Designing a small protein binder for a TetR regulator

The target is the regulatory protein TetR from Terriglobia, possibly a single domain of it.

Target sequence: MLFYVEFRYAGGMAGTITQVGTLDPRVRRTRLMLHDGLWSLLEKKEFDKISVQDIAEAAELNRATFYDHYSDKFALLECMVGSRFGELLERRGVRFSGCDGALRAIVLGVCDYITSVPGAACGGGRQLEGHMETAVIAVVRKMLLDGMKRHVRVEGEPAMAMSDAMVASAVSWAIYGACKEWLHTAGRCEAEEIVGKIEGLVVGMLRGTGS

Starting binder: DDEVTKLAKEFFKLVYDGFSKKNGVSDEAIFKDYQSQFVTFILKNPDASDYSIPFEAMILANKAIEEIKANQ

In silico complex, binder last:
Amino acid sequence: MLFYVEFRYAGGMAGTITQVGTLDPRVRRTRLMLHDGLWSLLEKKEFDKISVQDIAEAAELNRATFYDHYSDKFALLECMVGSRFGELLERRGVRFSGCDGALRAIVLGVCDYITSVPGAACGGGRQLEGHMETAVIAVVRKMLLDGMKRHVRVEGEPAMAMSDAMVASAVSWAIYGACKEWLHTAGRCEAEEIVGKIEGLVVGMLRGTGS
Amino acid sequence: DDEVTKLAKEFFKLVYDGFSKKNGVSDEAIFKDYQSQFVTFILKNPDASDYSIPFEAMILANKAIEEIKANQ
Repeated sequence: MLFYVEFRYAGGMAGTITQVGTLDPRVRRTRLMLHDGLWSLLEKKEFDKISVQDIAEAAELNRATFYDHYSDKFALLECMVGSRFGELLERRGVRFSGCDGALRAIVLGVCDYITSVPGAACGGGRQLEGHMETAVIAVVRKMLLDGMKRHVRVEGEPAMAMSDAMVASAVSWAIYGACKEWLHTAGRCEAEEIVGKIEGLVVGMLRGTGS
Repeated sequence: DDEVTKLAKEFFKLVYDGFSKKNGVSDEAIFKDYQSQFVTFILKNPDASDYSIPFEAMILANKAIEEIKANQ
């Protein structure tokens, strides 16, 4: 909790950063204004009825500035979801005992996201829920792809039968589906407990793609 | 060092210092090792999304803190 607040106030920002421009504090501030603008509009109306012009106005920016940063409102929504992932995981920073890498953090992030953000119960209704679901899966897919770029294959490791993109897509849907089923389980265990089981499922999937 | 490397190092330091302060531990050698890994991620992922950069920094900072704790 305190780390999250200090991180935000110290200029460390989840969710407004891409490439070199993302590391620039001015770019981060502008993207944060756009995120806050969209968030405020989602309290009042359905995502499908929100225009880029509405978002720019809510952020006190012009429409051209929006397009300097995002291709459309769906790109912005995906980045909002990804930023929310970072915020939720940051709150758990001191609890990552034995965290091995991106996969565990991704699964835990999905569990935290679906339990604590309005994607399942927000005021935007079922349309917003569907868009948020799609955005979560897209975020997970991209994070998995980034992790695959870091992987160095060891000698003797079987070659993948499917492309990295196809694997990332399949795994992202599997993670989301498992987490959603966990959420709807009566008397469900804590997120920390189910994460290991979902991670085991994903590892099994990855081993199967090598045959 | 070019401008990308400088910004990446500064960004990782900000994230690491937050985790370090929260956990009450720090180690310069381990910090530098994970900072280098973060710079490598940035240089190898020029198309990284808005959320991948802070997410990677948090993963690496958390790993750094866990490694420091394990060595104590």

All structures and binding effects described here were predicted by computer, and none was measured in a laboratory.

The first mutant combined D47->Y and N62->I, and computed binding went down. The binder's loop residue D47 had grazed target K142, while N62, in helix 3, had rested on target F96. The mutant could not be placed reliably on the target, leaving the cause unclear.

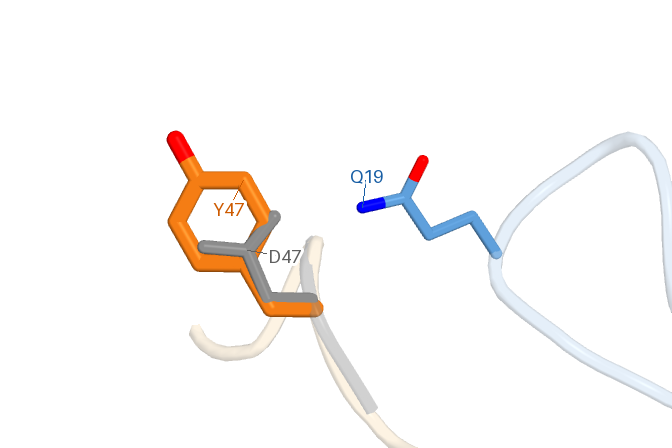
D47->Y near target Q19, overlaid on the earlier pose, with the old side chain gray, the new one orange and the target blue. The close-ups each come from a single predicted structure, whose polar contacts are dashed; the description keeps to bonds found in a majority of the models.

P54->R and K63->E, both in helix 3, brought a predicted gain. P54 had lacked a steady contact, and K63 had only brushed target residues 99 to 101. In a shifted pose, R54 formed a salt bridge with target E90, and E63 formed one with target R150. Matching these charges probably helped, as might removing a proline from a helix. This became the best design so far.

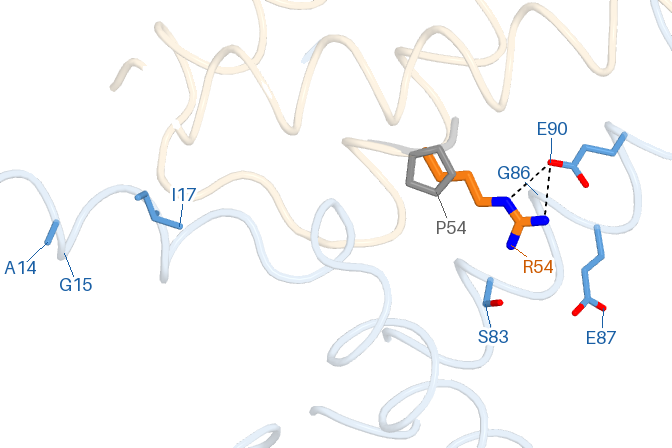
P54->R with target G86, E87 and E90.

With D17->E and K22->A in helix 1, computed binding fell sharply. D17 had no regular partner, but K22 had hydrogen-bonded to the backbone of target E90. Alanine's side chain cannot make that bond, a possible explanation, although no dependable pose emerged.

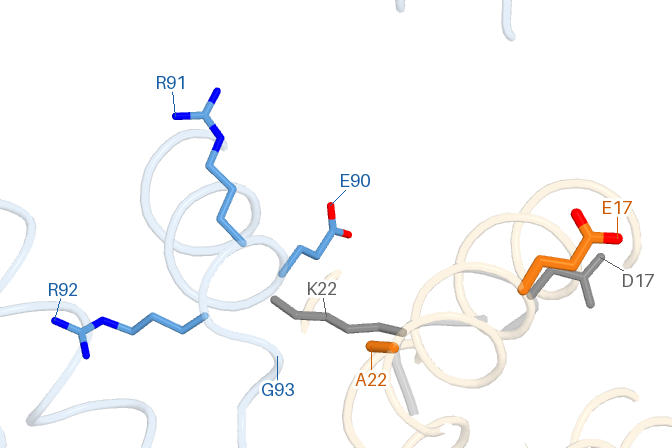
K22->A and D17->E with target E90, R91, R92 and G93.

F19->Y in helix 1 and E66->I in helix 3 were expected to hurt. Both positions made only glancing contacts before and after, around target F96 and its neighbors, and these do not explain the loss.

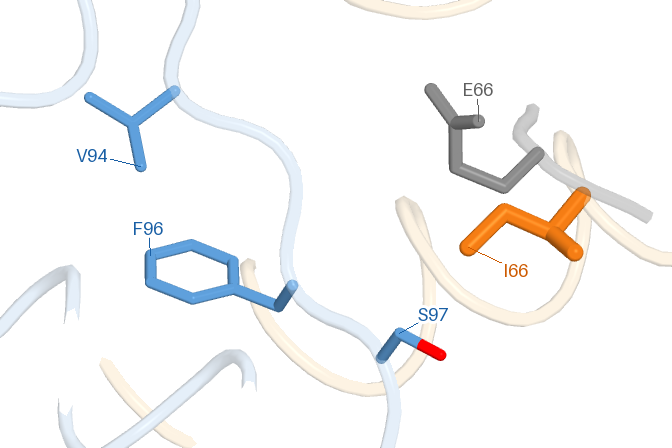
E66->I with target V94, F96 and S97.

A large predicted loss followed F41->Y in helix 2 and P46->L in the next loop. The original residues had just reached target D146 and Q19, respectively. Such light contacts say little about why, and the mutant's position was uncertain.

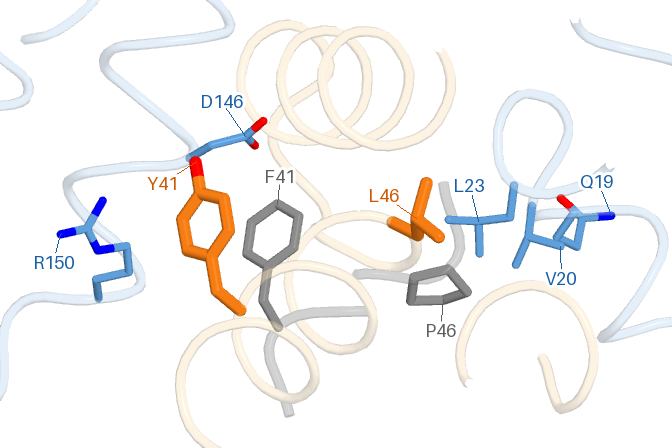
F41->Y and P46->L on the earlier pose, near target Q19, D146 and R150.

Pairing A8->Y with F19->D in helix 1 sent computed binding far down. A8 had skimmed target L23, and F19 target V94. No trustworthy pose showed whether added bulk or added charge was the trouble.

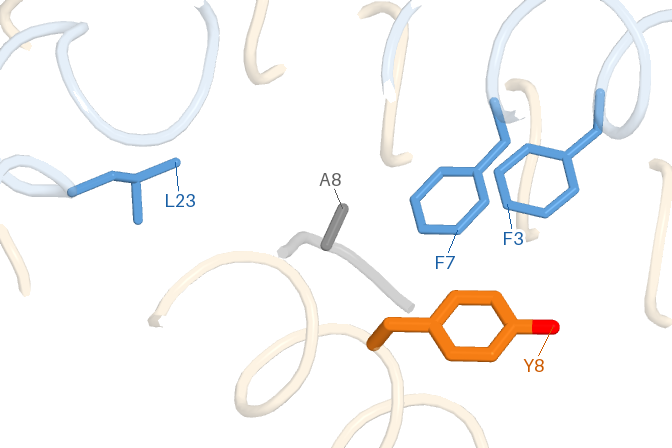
A8->Y with target F3, F7 and L23.

L60->F and K69->E, both in helix 3, produced a large predicted gain. Neither position had held a steady contact. Now F60 lay against target R150, where an aromatic ring suits arginine's flat, charged tip, and E69 formed a salt bridge with target R95. The binder's loop also picked up contacts with target K142 and K149. Either mutation may have driven the gain, and both were carried forward in the best design so far.

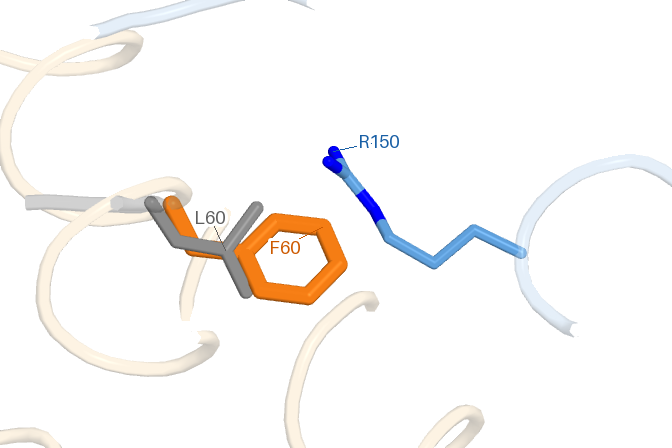
L60->F with target R150.

For F55->K and M58->R in helix 3, computed binding dropped steeply. F55 had nestled among target L89, F96, A102, A105, I106 and M143, with M58 against target L89, E90 and F96. The mutant had no convincing pose, plausibly because charged side chains are costly to bury in such an oily patch.

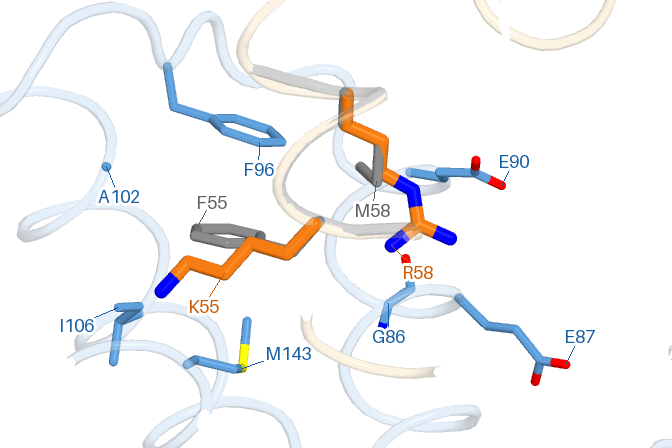
F55->K and M58->R on the earlier pose, with target E90, F96, A102, I106 and M143.

I42->V in helix 2 and N62->S in helix 3 left computed binding about level. Position 42 traded packing on target L23 for a backbone hydrogen bond to target Q19. S62 settled against target R95 and F96, which N62 had only grazed, and bonded to the latter's backbone. Binder F55 and M58 lost their hold on that phenylalanine, perhaps offsetting the additions. Neither mutation was kept.

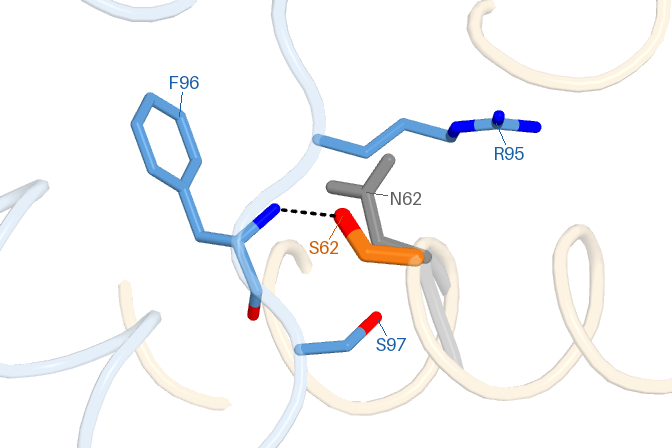
N62->S with target R95, F96 and S97.

S52->T and E63->K in helix 3 were expected to hurt badly. S52's hydrogen bond to target D146 disappeared with threonine. E63 had touched target S97, bonded to the backbone of target G98 and paired with target R150, whereas lysine scarcely reached the serine. Reversing a charge beside an arginine probably contributed.

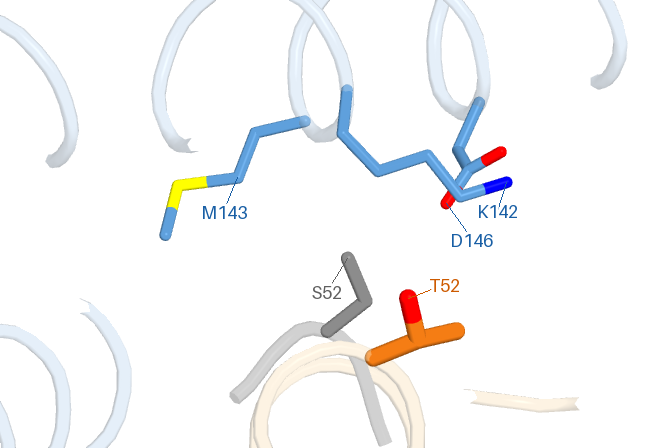
S52->T with target K142, M143 and D146.

Computed binding went down heavily with D50->Q and N62->W in helix 3. D50 had made a salt bridge with target R31 and a hydrogen bond to the backbone of target T22. Neutral glutamine kept neither and rested on target C79. The bulky W62 met target G93, and the pose shifted, costing helix 1 several contacts. Lost charge and added size are both plausible causes.

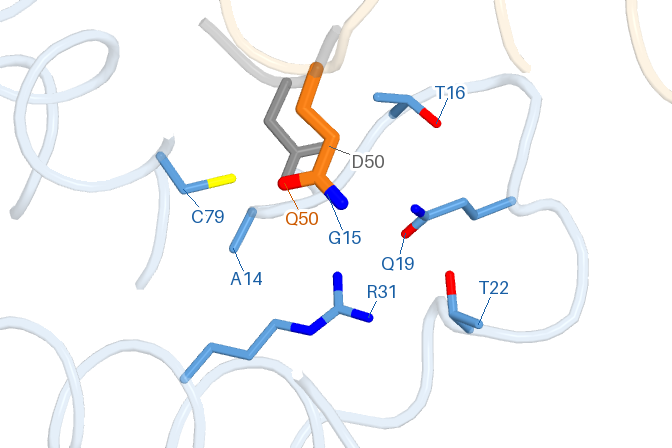
D50->Q with target T22, R31 and C79.

L7->N in helix 1 and Y51->W in helix 3 gave a large predicted loss. L7 had packed against target V20, L23 and D24, while the polar asparagine bonded to the backbone of target Q19 in a shifted pose. W51 retained most of tyrosine's packing but, lacking its hydroxyl, lost the hydrogen bond to target E78. Either loss could matter.

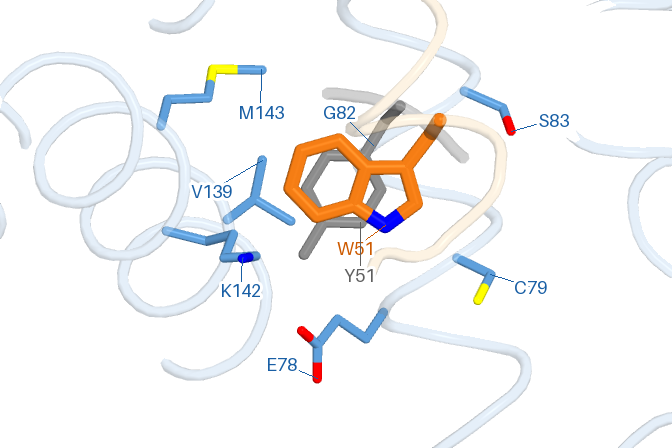
Y51->W with target E78, C79, V139, K142 and M143.

When E56->Q accompanied N62->S in helix 3, computed binding went far down. Q56 gave up glutamate's salt bridge with target R150, while S62 again bonded to the backbone of target F96. Since that serine had been tolerated alongside I42->V, the missing charge at 56 is the likelier cause.

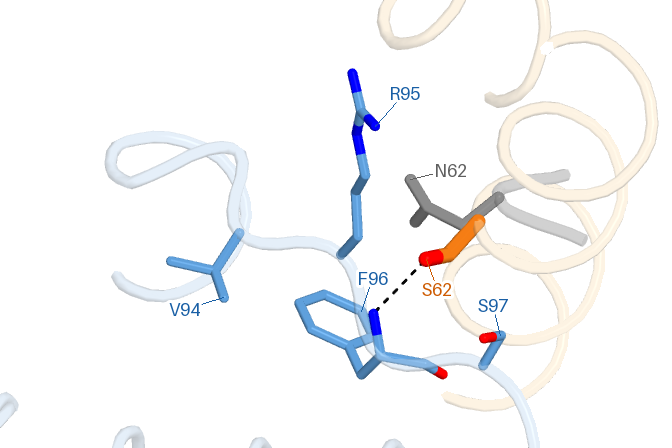
N62->S with target V94, R95, F96 and S97.

The helix 3 pair E56->L and E66->N was predicted to hurt greatly. E56 had paired with target R150, and E66 had hydrogen-bonded to target S97. The mutant's placement was unreliable, but leucine cannot form a salt bridge, which fits a need for charge at 56.

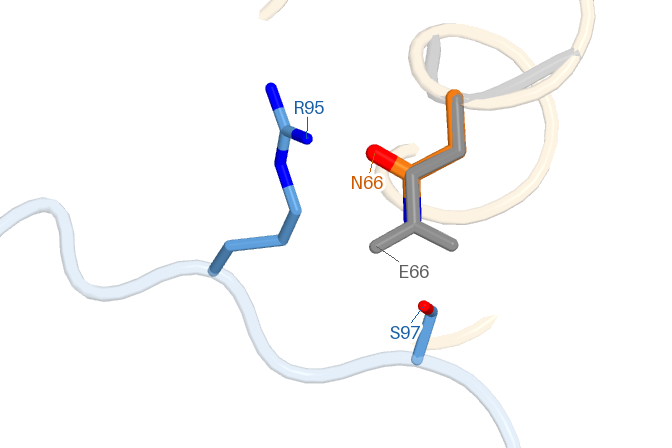
E66->N on the earlier pose, with target R95 and S97.

R54->L with E66->R, also in helix 3, caused a steep predicted loss. R54 had lain along target G86 and E87 and paired with target E90, whereas leucine made only faint contacts. R66 lost glutamate's hydrogen bond to target S97. The outcome probably reflects these missing polar links.

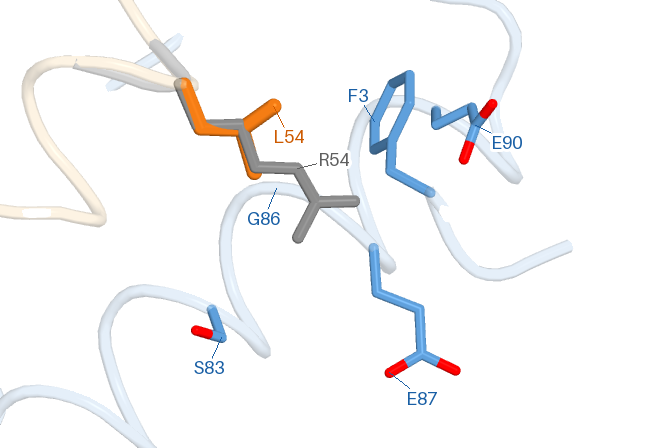
R54->L with target G86, E87 and E90.

Computed binding fell a long way with L7->F in helix 1 and E56->M in helix 3. No credible pose showed whether phenylalanine could take leucine's place beside target L23. Methionine, like glutamine and leucine before it, offered no negative charge for target R150.

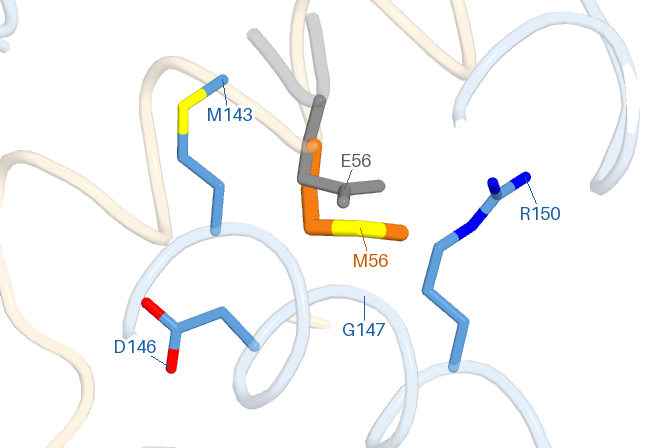
E56->M on the earlier pose, with target M143, D146 and R150.

A8->K in helix 1 and E63->A in helix 3 were expected to hurt severely. A8 had sat against target L23, but the long, charged lysine only brushed target V20, and binder F11 and F38 also lost contact with the leucine. A63 kept none of glutamate's links to target S97, G98 and R150. Both regions may have contributed.

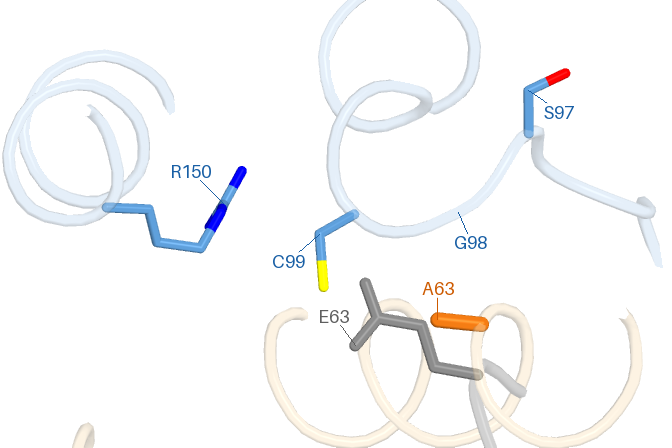
E63->A with target S97, G98 and R150.

L14->E in helix 1 and P46->Y in the loop after helix 2 led to a large predicted loss. Position 14 lost its light touch on target R28, and position 46 moved from target Q19 to target I17 and T22. The pose shifted, pulling binder L7 and F11 off target L23, which may have outweighed the new packing.

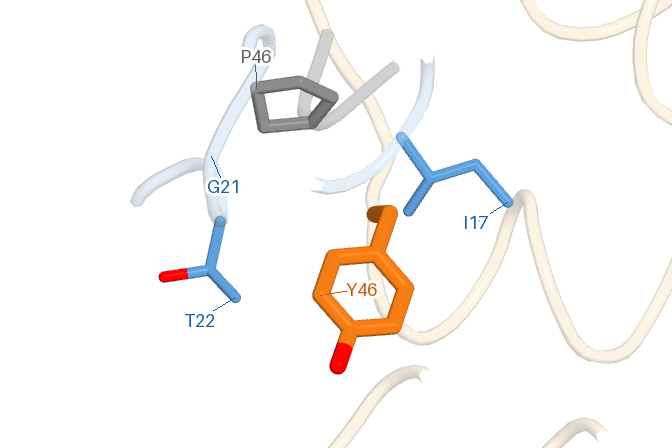
P46->Y with target I17, G21 and T22, with the old binder overlaid on the new pose.

The best design overall carried P54->R, L60->F, K63->E and K69->E. Its computed binding was far above that of the start, and its interface was modelled with confidence.

Final binder: DDEVTKLAKEFFKLVYDGFSKKNGVSDEAIFKDYQSQFVTFILKNPDASDYSIRFEAMIFANEAIEEIEANQ

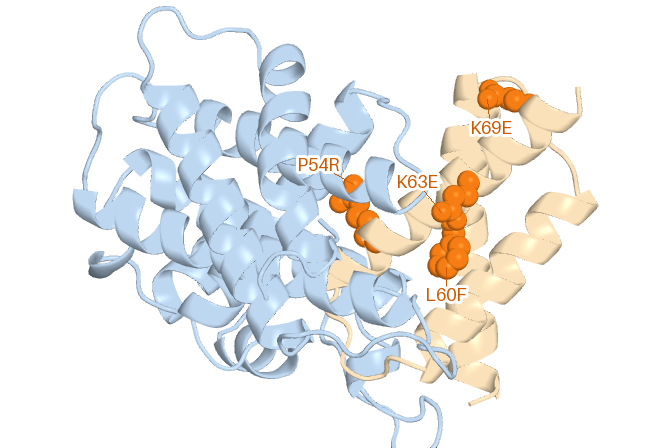
The final complex, with the target pale blue, the binder pale orange and side chains that differ from the start as orange spheres.

The predictions favor a binder whose third helix sets oily side chains among well-matched polar ones, though paired mutations leave each position's share uncertain. Binder F55, M58 and I59 cover the hydrophobic patch around target L89, F96 and A102. Y51 supplies a ring for packing and a hydroxyl for target E78, while the small S52 bonds to target D146. Elsewhere, binder L7, A8, F11, F38 and I42 gather nonpolar side chains around target L23.

Around that packing, the predictions favor complementary charges: binder D50 for target R31, R54 for target E90, E69 for target R95, and E56 and E63 for target R150, with the ring of F60 alongside. Binder K22 and E66 add hydrogen bonds to the target's E90 backbone and S97. They disfavor charges at binder positions 55 and 58, neutralizing or reversing the salt-bridging residues, and polar or bulkier replacements at 7 and 8 that may loosen the hold on target L23.